Designing a minibinder against a DUF402 domain protein

The starting design is an 82-residue minibinder that lays its strands against a DUF402 domain-containing protein from a Chloroflexota bacterium. All structures and binding outcomes here come from computation, with none measured in a laboratory.

Target sequence: MDRLLDYDFHPPDDLRVFMYGQQSVLRSDGTALVVEADYGGTVLRHYAFADRWFKINVTTDRAGNFVEEQADPNPIPFCFNCDIATPMVADRNAVFAVDLWVDVLVRADGLTYYVGDEDEFADAMANGWLSEREADAARAGLTELIDIIERKQLIAFLSEVQPFRSTHAPPANAMKRVPASRFPLVHPYSRPSW

Starting binder sequence: MDREELVKEIAKRAIEEFEARGYKNIKVKISEFEDEDDDEAYIVEAYDENGEFLAVALWDFEEDGVEVIIIDSDHNVTEYYI

Predicted structure:
């Protein structure tokens, strides 16, 4: 069975591998990837973009209604878990992106948000894990994301990319967390600092 | 079984799997790591006789079985339990 592999790299060596069957894929057209998987009645929808420096996870029920979750140490319940990341790179049955440490947690209203882990971003720059150009692009991506939220456009933006509706998303496969240094399949996407 | 015997069994089964797919003279490299839950897991990298990468296999040891996930150089996935 063909699977879509989503390689989510957290430098310096933390590779997270998600596997999706074809029934999880709602959109895959080279500009956006949208997948859904069911975590026991809670559906997680993942958005990745070829031209944006963020990726977004949305939590819904099976009817497509927004659902909030909360886990330590997050300061608020959230429905949209947005990560600043490199734009996805697609190659055959795989997509690859690098997580850039900053996240934005957004309530189900699509309006109330908190920006997290900026100290981790600063530490990553000090460690040489990203270039000045990547840091500038990450900051621009964060600014773009915040602008979308503050213009009250987050839900509309995501809905235009892929509408929210009743879904029969298949059960999620367990994410695998492996040392990137032992996973040669991602070497073509990596840089010396990764 | 002790750790050294386990690693040898993993290597043997990985070679047999790739030989069943038609590859010959397979060389494997096995790395042990702890996953997110501190469970033992193994990565098996498979190479052909020329040193070209063929696939990676993840062996995830759980309470009631072993999950095996094989991902080849074209990103095709095969998975099963032992």
């Amino acid at each position: 069975m063909d699977r879509l592999l989503d390689y989510d790299f957290h430098p310096p060596d933390d590779l997270r591998v998600f596997m999706y069957g074809q029934q999880s894929v709602l959109r895959s057209d080279g500009t956006a990837l949208v997948v859904e998987a069911d975590y026991g009645g809670t559906v997680l929808r993942h958005y990745a973009f070829a031209d944006r420096w963020f990726k977004i996870n949305v939590t819904t029920d099976r009817a497509g209604n927004f659902v909030e979750e909360q886990a330590d140490p997050n300061p608020i319940p959230f429905c949209f878990n947005c990560d600043i990341a490199t734009p996805m790179v697609a190659d055959r049955n795989a997509v690859f992106a690098v997580d850039l440490w900053v996240d934005v947690l957004v309530r189900a209203d699509g309006l109330t948000y908190y920006v997290g882990d900026e100290d981790e971003f600063a530490d990553a720059m000090a460690n040489g894990w990203l270039s000045e150009r990547e840091a500038d692009a990450a900051r621009a991506g964060l600014t773009e994301l915040i602008d979308i939220i503050e213009r009250k456009q987050l839900i509309a933006f995501l809905s235009e990319v892929q509408p929210f509706r009743s879904t029969h998303a298949p059960p999620a496969n367990a994410m695998k967390r492996v040392p990137a240094s032992r996973f040669p399949l991602v070497h073509p996407y990596s840089r010396p600092s990764w | 079984m002790d750790r050294e015997e386990l690693v040898k069994e993993i290597a043997k089964r990985a070679i047999e799997e790739f030989e069943a797919r038609g590859y010959k003279n397979i060389k494997v490299k096995i790395s042990e790591f702890e996953d997110e839950d501190d469970d033992e897991a193994y990565i098996v990298e498979a190479y052909d006789e020329n040193g070209e990468f063929l696939a990676v296999a993840l062996w995830d040891f759980e309470e009631d079985g072993v999950e095996v996930i094989i991902i080849d150089s074209d990103h095709n996935v095969t998975e099963y339990y032992i």

The binder's Phe33, Ile43, Phe53, Val56 and Leu58 cover a largely nonpolar stretch of the target from Val178 to Leu185. Its Ile69, Ile71, His75 and Val77 reach a neighboring surface that includes the target's Leu5, Tyr7 and Met19, while its acidic residues pair with the target's Arg3, Arg92 and Lys176. Each candidate carries substitutions in the binder and is compared with the template, the best design so far.

What happens when D60F and I69W are made together? The calculation strongly favors this candidate, and it becomes the template. Phe60 gives up the aspartate's salt bridge to the target's Lys176 and packs against that residue instead, while the binder's Glu62 picks up a salt bridge to it. Trp69 keeps the isoleucine's contacts with the target's Met19 and Lys176 and also reaches Val17. The rings probably bury more nonpolar surface, including the lysine's hydrocarbon stem, though neither can be credited alone.

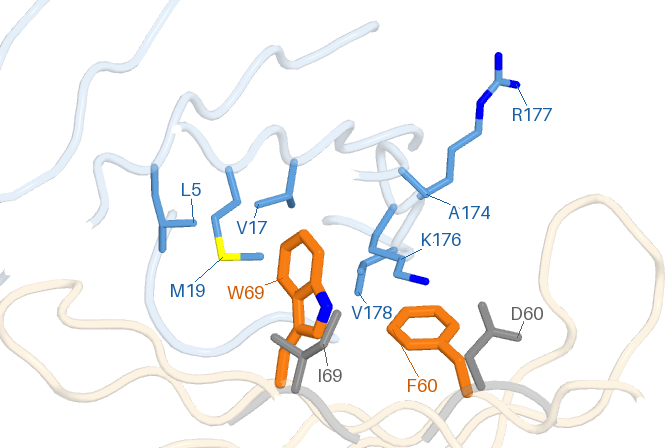
I69W and D60F near the target's Val17, Met19 and Lys176, with old side chains in gray, new ones in orange and target residues in blue. Dashes in these pictures mark polar contacts in a single prediction; some don't hold up in repeat predictions, and the text doesn't count them.

How do E45H and L58R fare? They are strongly disfavored. His45 stays against the target's Pro184 and adds a hydrogen bond to the backbone of Arg182. Arg58, however, leaves the target's Val178 and Phe183 for Met175, and the binder's Phe60 and Glu62 lose hold of Lys176. A charged side chain plausibly suits the leucine's greasy site poorly.

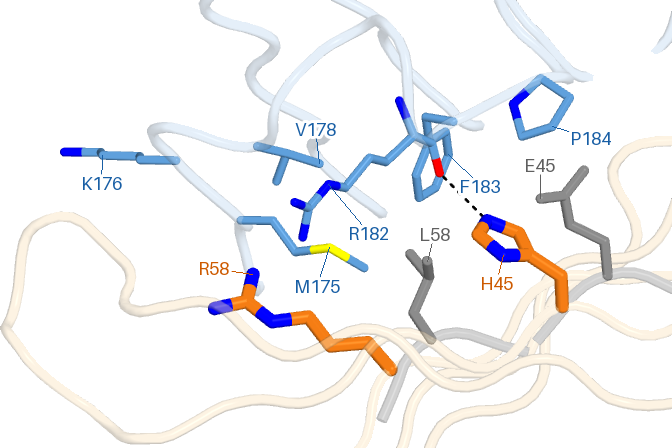
E45H and L58R with the target's Met175, Val178, Arg182, Phe183 and Pro184.

What comes of V56A with D74L? The calculation disfavors the pair. Alanine is too short to keep the valine's contacts with the target's Phe183 and Pro184. Leu74 still rests on the target's Arg92, but the aspartate's salt bridge to it is gone, as is a backbone hydrogen bond to Asn93. Either change could be responsible.

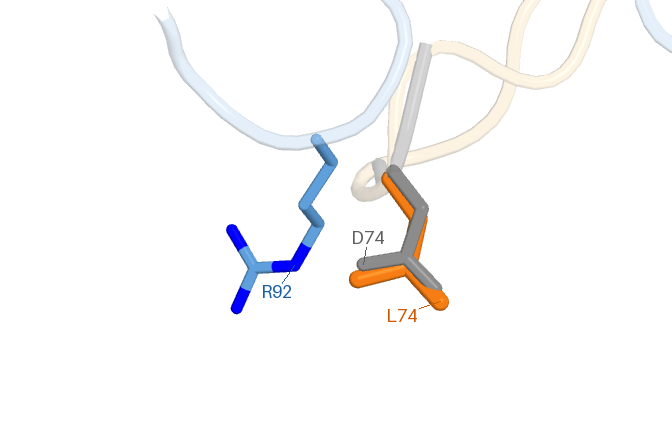
D74L beside the target's Arg92.

What is the effect of E45R and L58Y? This candidate is heavily disfavored, although its contacts change little and do not explain the drop. Arg45 still touches the target's Pro184, and Tyr58 still meets Val178 and Phe183. Tyrosine may be too bulky or polar there, or the new positive charge may be unwelcome near the target's Arg182.

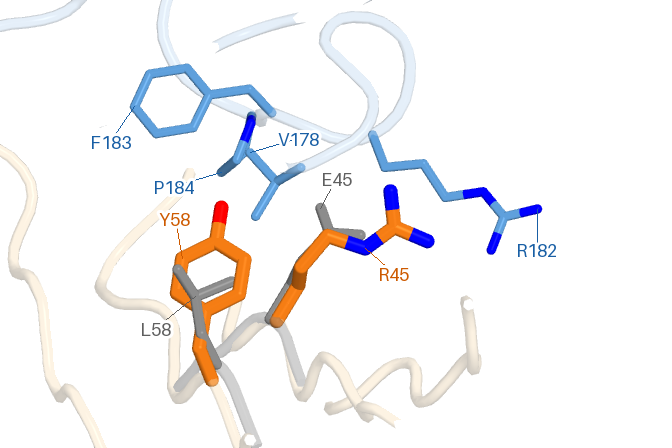
L58Y and E45R near the target's Val178, Arg182, Phe183 and Pro184.

How does the calculation treat S31D and S73K? It has no real preference, so the template stays. Ser31 only grazes the target's Arg182, whereas Asp31 forms a salt bridge with it. Lys73 keeps the serine's hydrogen bond to the target's Arg92, which uses the backbone. An exposed salt bridge may add little because water competes for both charges.

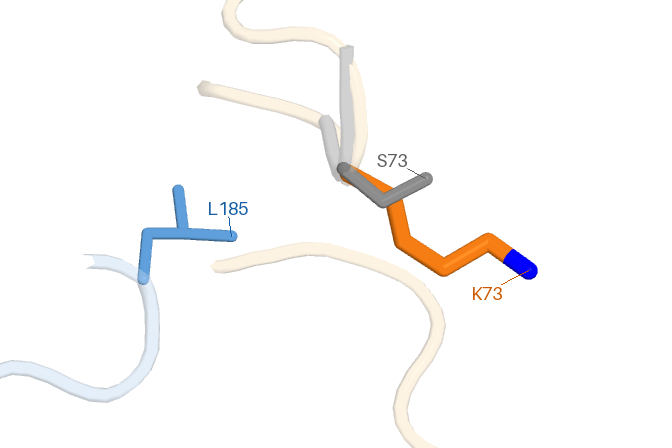
S73K shown with the target's Leu185.

What about L58R combined with N76A? The result is strongly disfavored, and no reliable bound arrangement emerges, so new contacts cannot be read. In the template, Asn76 only brushes the target's Asn93, while Leu58 sits against Val178 and Phe183. That makes the arginine the likelier culprit.

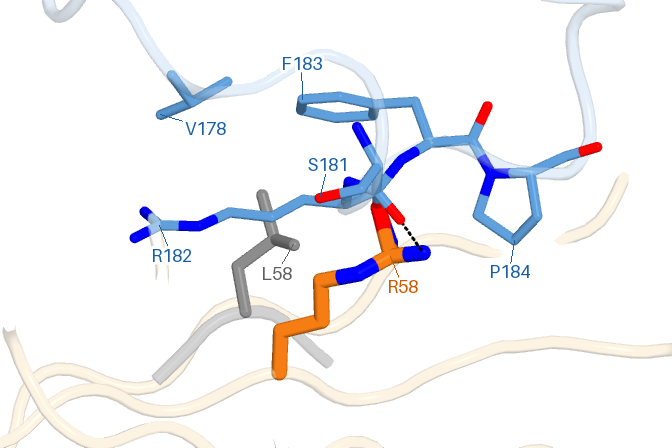
L58R near the target's Val178, Arg182 and Phe183.

Where do D72V and D74Q lead? They too are strongly disfavored, and the binder's placement is again uncertain. The template's Asp72 has hardly any contact beyond a light touch on the target's Leu185, but Asp74 pairs with Arg92, a salt bridge that neutral glutamine cannot make. Removing both aspartates might also unsettle the binder's loop here.

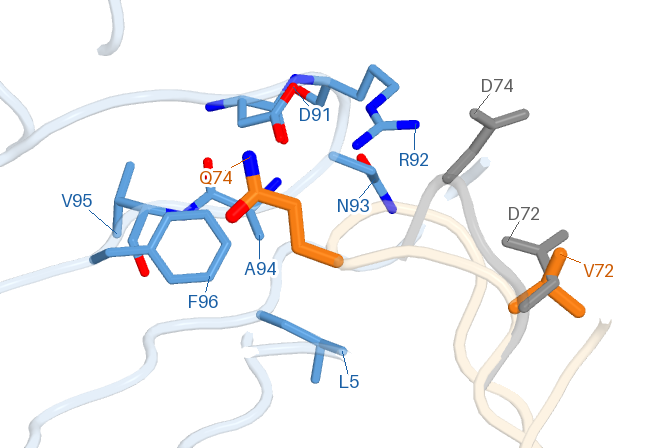
D74Q and D72V laid onto the template's pose, near the target's Leu5, Arg92 and Asn93.

How does a candidate with E40L and E67D compare? It is favored by the calculation and becomes the template, with both substitutions carried forward. Position 40 has no lasting contact with the target before or after, and Asp67 keeps the glutamate's salt bridge to the target's Lys176. The contacts leave the gain unexplained. The shorter acid may hold the lysine with less flexibility, or the leucine may help the binder's own fold.

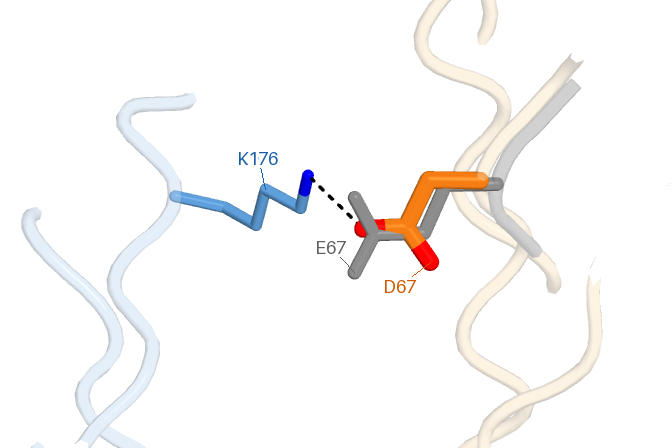
E67D beside the target's Lys176.

What do F53E and F60Q do? The calculation strongly disfavors them. Glu53 remains against the target's Pro184 and Leu185, but puts a charge where a ring lay on nonpolar side chains. Gln60 loses the phenylalanine's packing on the target's Lys176 and Val178, and the salt bridge from the binder's Glu62 disappears. Both changes probably weaken the nonpolar core of the interface.

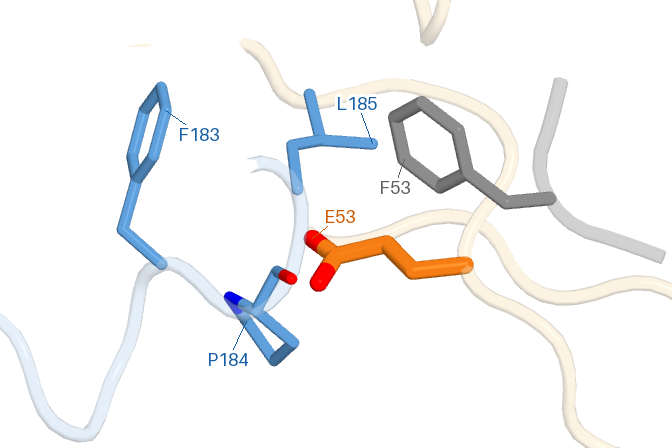
F53E with the target's Phe183, Pro184 and Leu185.

How do V28L and E45D turn out? They are neither favored nor disfavored, and are not kept. Neither valine nor leucine at position 28 makes steady contact with the target, and Asp45 touches the target's Pro184 just as glutamate does. These conservative swaps leave the interface chemistry much as it was.

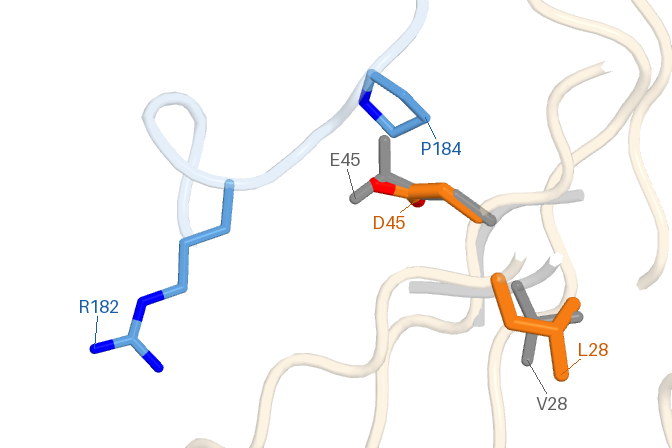
E45D and V28L shown with the target's Arg182 and Pro184.

What follows from I71L and N76G? This pair is disfavored. Leu71 retains the isoleucine's contacts with the target's Leu5 and Phe183 but misses Leu185. Gly76 drops the hydrogen bond that Asn76 makes to the target's Asn93 in this template. Isoleucine and asparagine may also hold the binder's strands in shape better, since glycine in particular makes a backbone flexible.

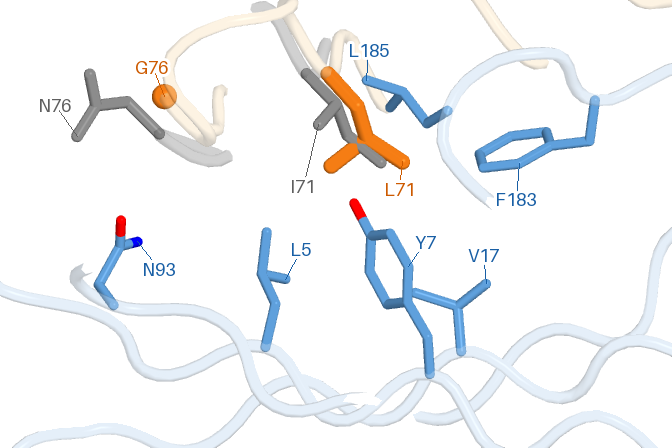
I71L and N76G near the target's Leu5, Asn93, Phe183 and Leu185.

What is the verdict on S31E and D72Y? The calculation disfavors this candidate. Like the residues they replace, Glu31 scarcely reaches the target's Arg182 and Tyr72 scarcely reaches Leu185. The visible change is next door, where the binder's Ser73 and Asp74 both let go of the target's Arg92. This suggests that Asp72 helps position that loop.

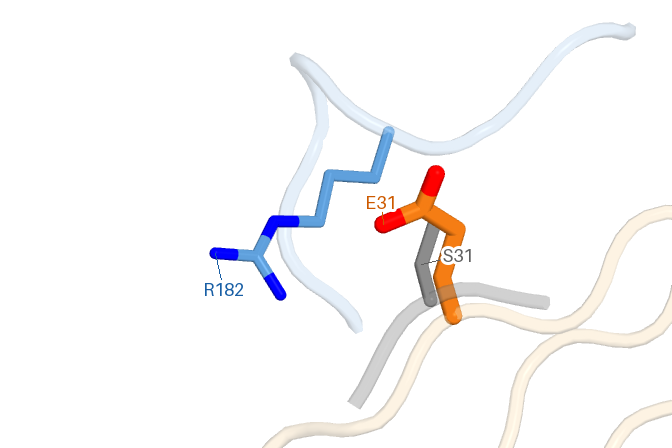
S31E beside the target's Arg182.

What happens with E36L and D67K? The combination is heavily disfavored. Leu36 packs on the target's Met175 and Arg177 but forfeits the glutamate's salt bridge to Arg177. Lys67 replaces an attraction to the target's Lys176 with a like charge close by. Repulsion, added to the lost charge pairs, is a likely cause.

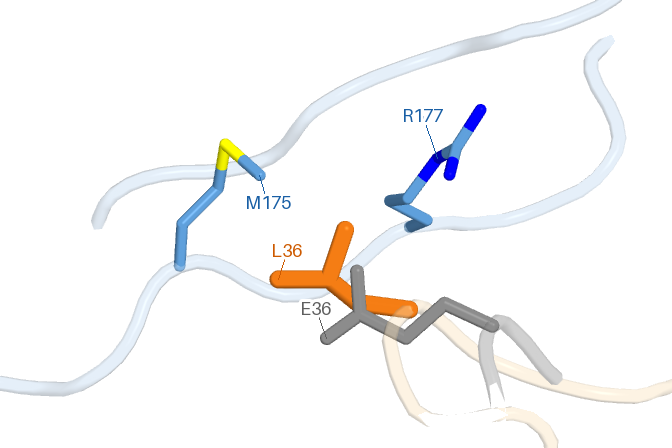
E36L with the target's Met175 and Arg177.

How are F53I and D67Y received? The calculation rates them about level with the template, which is retained. Ile53 covers the target's Pro184 and Leu185 as phenylalanine does, so a ring seems unnecessary there. Tyr67 trades the salt bridge to the target's Lys176 for packing against it, and the binder's Glu36 loses its bridge to Arg177. These particular charge pairs therefore appear dispensable when other contacts compensate.

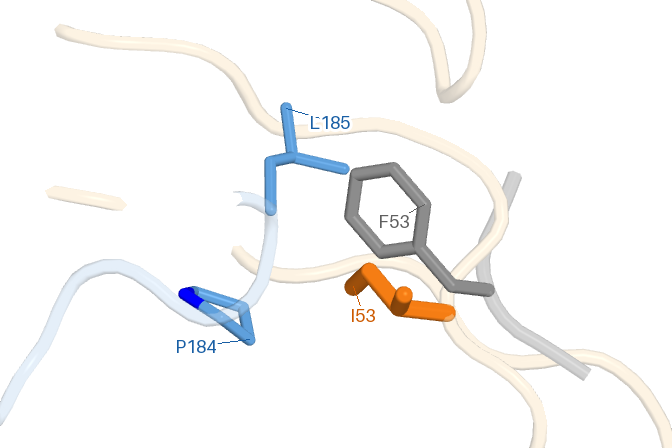
F53I against the target's Pro184 and Leu185.

What results from V56F and E79H? They are disfavored by the calculation. Phe56 touches the target's Phe183 and Pro184 as valine does, and His79 keeps the glutamate's contact with Met19. Yet the binder's Leu58 and Ile71 both lose the target's Phe183, and Ile71 also loses Leu185. The larger ring may crowd its neighbors off the surface.

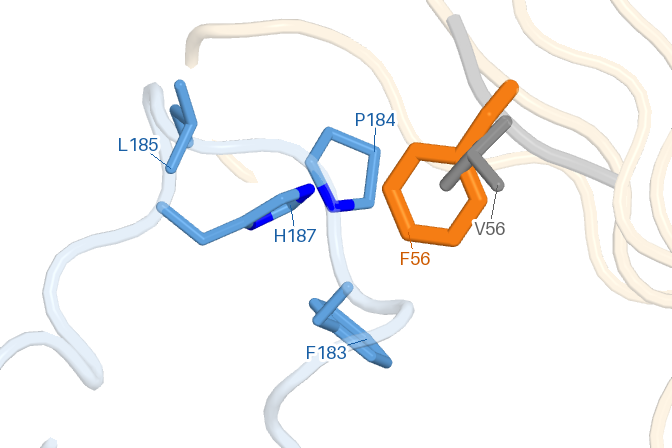
V56F near the target's Phe183, Pro184, Leu185 and His187.

Where does a candidate with F33L and D74R stand? It is disfavored relative to the template. Leu33 keeps the phenylalanine's contact with the target's Pro179 but no longer reaches Val178. Arg74 sets a positive charge beside the target's Arg92 in place of a salt bridge, and the binder's Ser73 loses its backbone hydrogen bond there. Thinner packing and repulsion may both contribute.

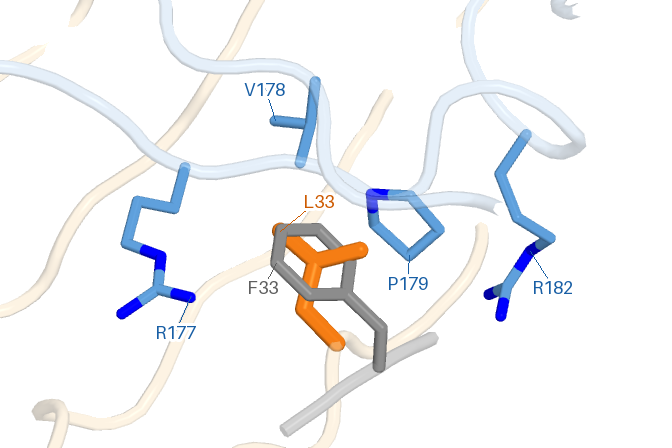
F33L with the target's Arg177, Val178, Pro179 and Arg182.

What do L58V and F60A bring about? The calculation disfavors these smaller side chains. Val58 touches the target's Lys176 instead of Val178 and Phe183, while Ala60 loses Val178 and only skims Lys176. The binder's Glu62 salt bridge also lapses. Being nonpolar is apparently not enough here without the size to fill the space.

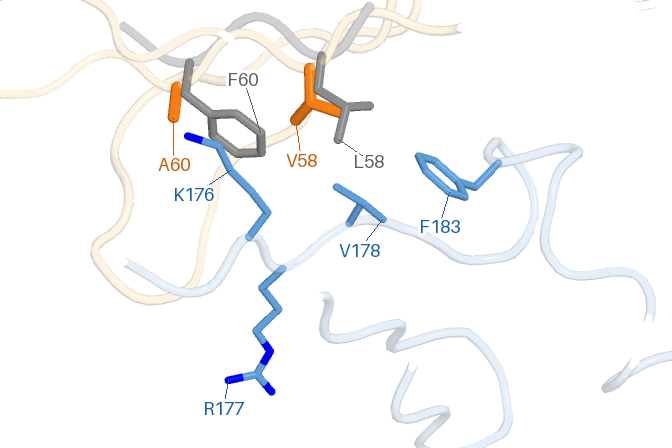
L58V and F60A near the target's Lys176, Val178 and Phe183.

How do E45K and L58N compare with the template? They are strongly disfavored. Lys45 keeps the contact with the target's Pro184 and adds a hydrogen bond to the backbone of Arg182. The polar Asn58 loses the target's Val178 and hardly meets Phe183. Lost packing probably matters, though the charge reversal at position 45 may share the blame.

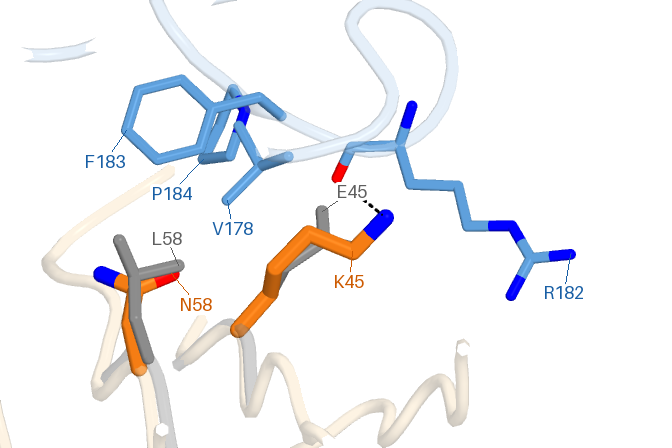
E45K and L58N with the target's Val178, Arg182, Phe183 and Pro184.

The best design overall carries D60F, I69W, E40L and E67D. The calculation strongly favors it over the start and predicts its interface with confidence.

Final binder sequence: MDREELVKEIAKRAIEEFEARGYKNIKVKISEFEDEDDDLAYIVEAYDENGEFLAVALWFFEEDGVDVWIIDSDHNVTEYYI

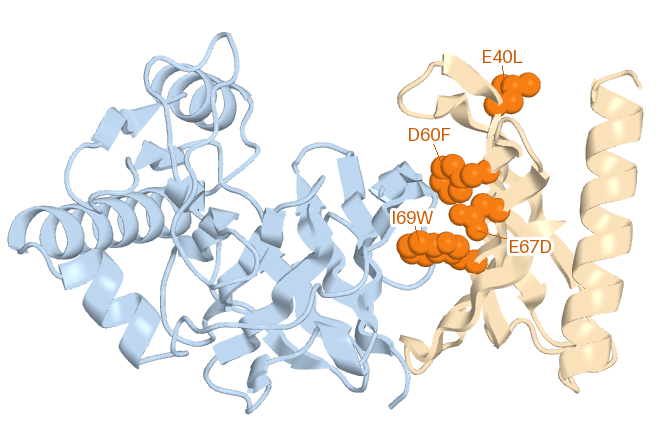
The whole final complex, with the target in pale blue, the binder in pale orange and the side chains that differ from the start as orange spheres.

For this target, the predictions favor closely fitted nonpolar packing with an acidic rim. The largest gain comes from the binder's Phe60 and Trp69 together, which surround the target's Lys176 and reach Val17, Met19 and Val178. Leu58 looks central on the target's Val178 and Phe183, since every candidate replacing it is disfavored, though always alongside another substitution. The predictions also favor keeping the binder's Phe33, Val56 and Ile71, with phenylalanine or isoleucine at position 53. In the final model, its His75 and Val77 extend the interface across the target's Tyr7 and Leu5.

At the rim, the predictions favor the binder's Asp74 facing the target's Arg92, with Asp72 left in place nearby. Binder position 67 suits aspartate, or apparently tyrosine, against the target's Lys176, and position 45 accepts either acid. The changes they argue against are positive charges near the target's Arg92 and Lys176, polar side chains on its nonpolar patch, and shrinking or overfilling the binder's packing positions. An extra hydrogen bond or salt bridge does not guarantee better predicted binding.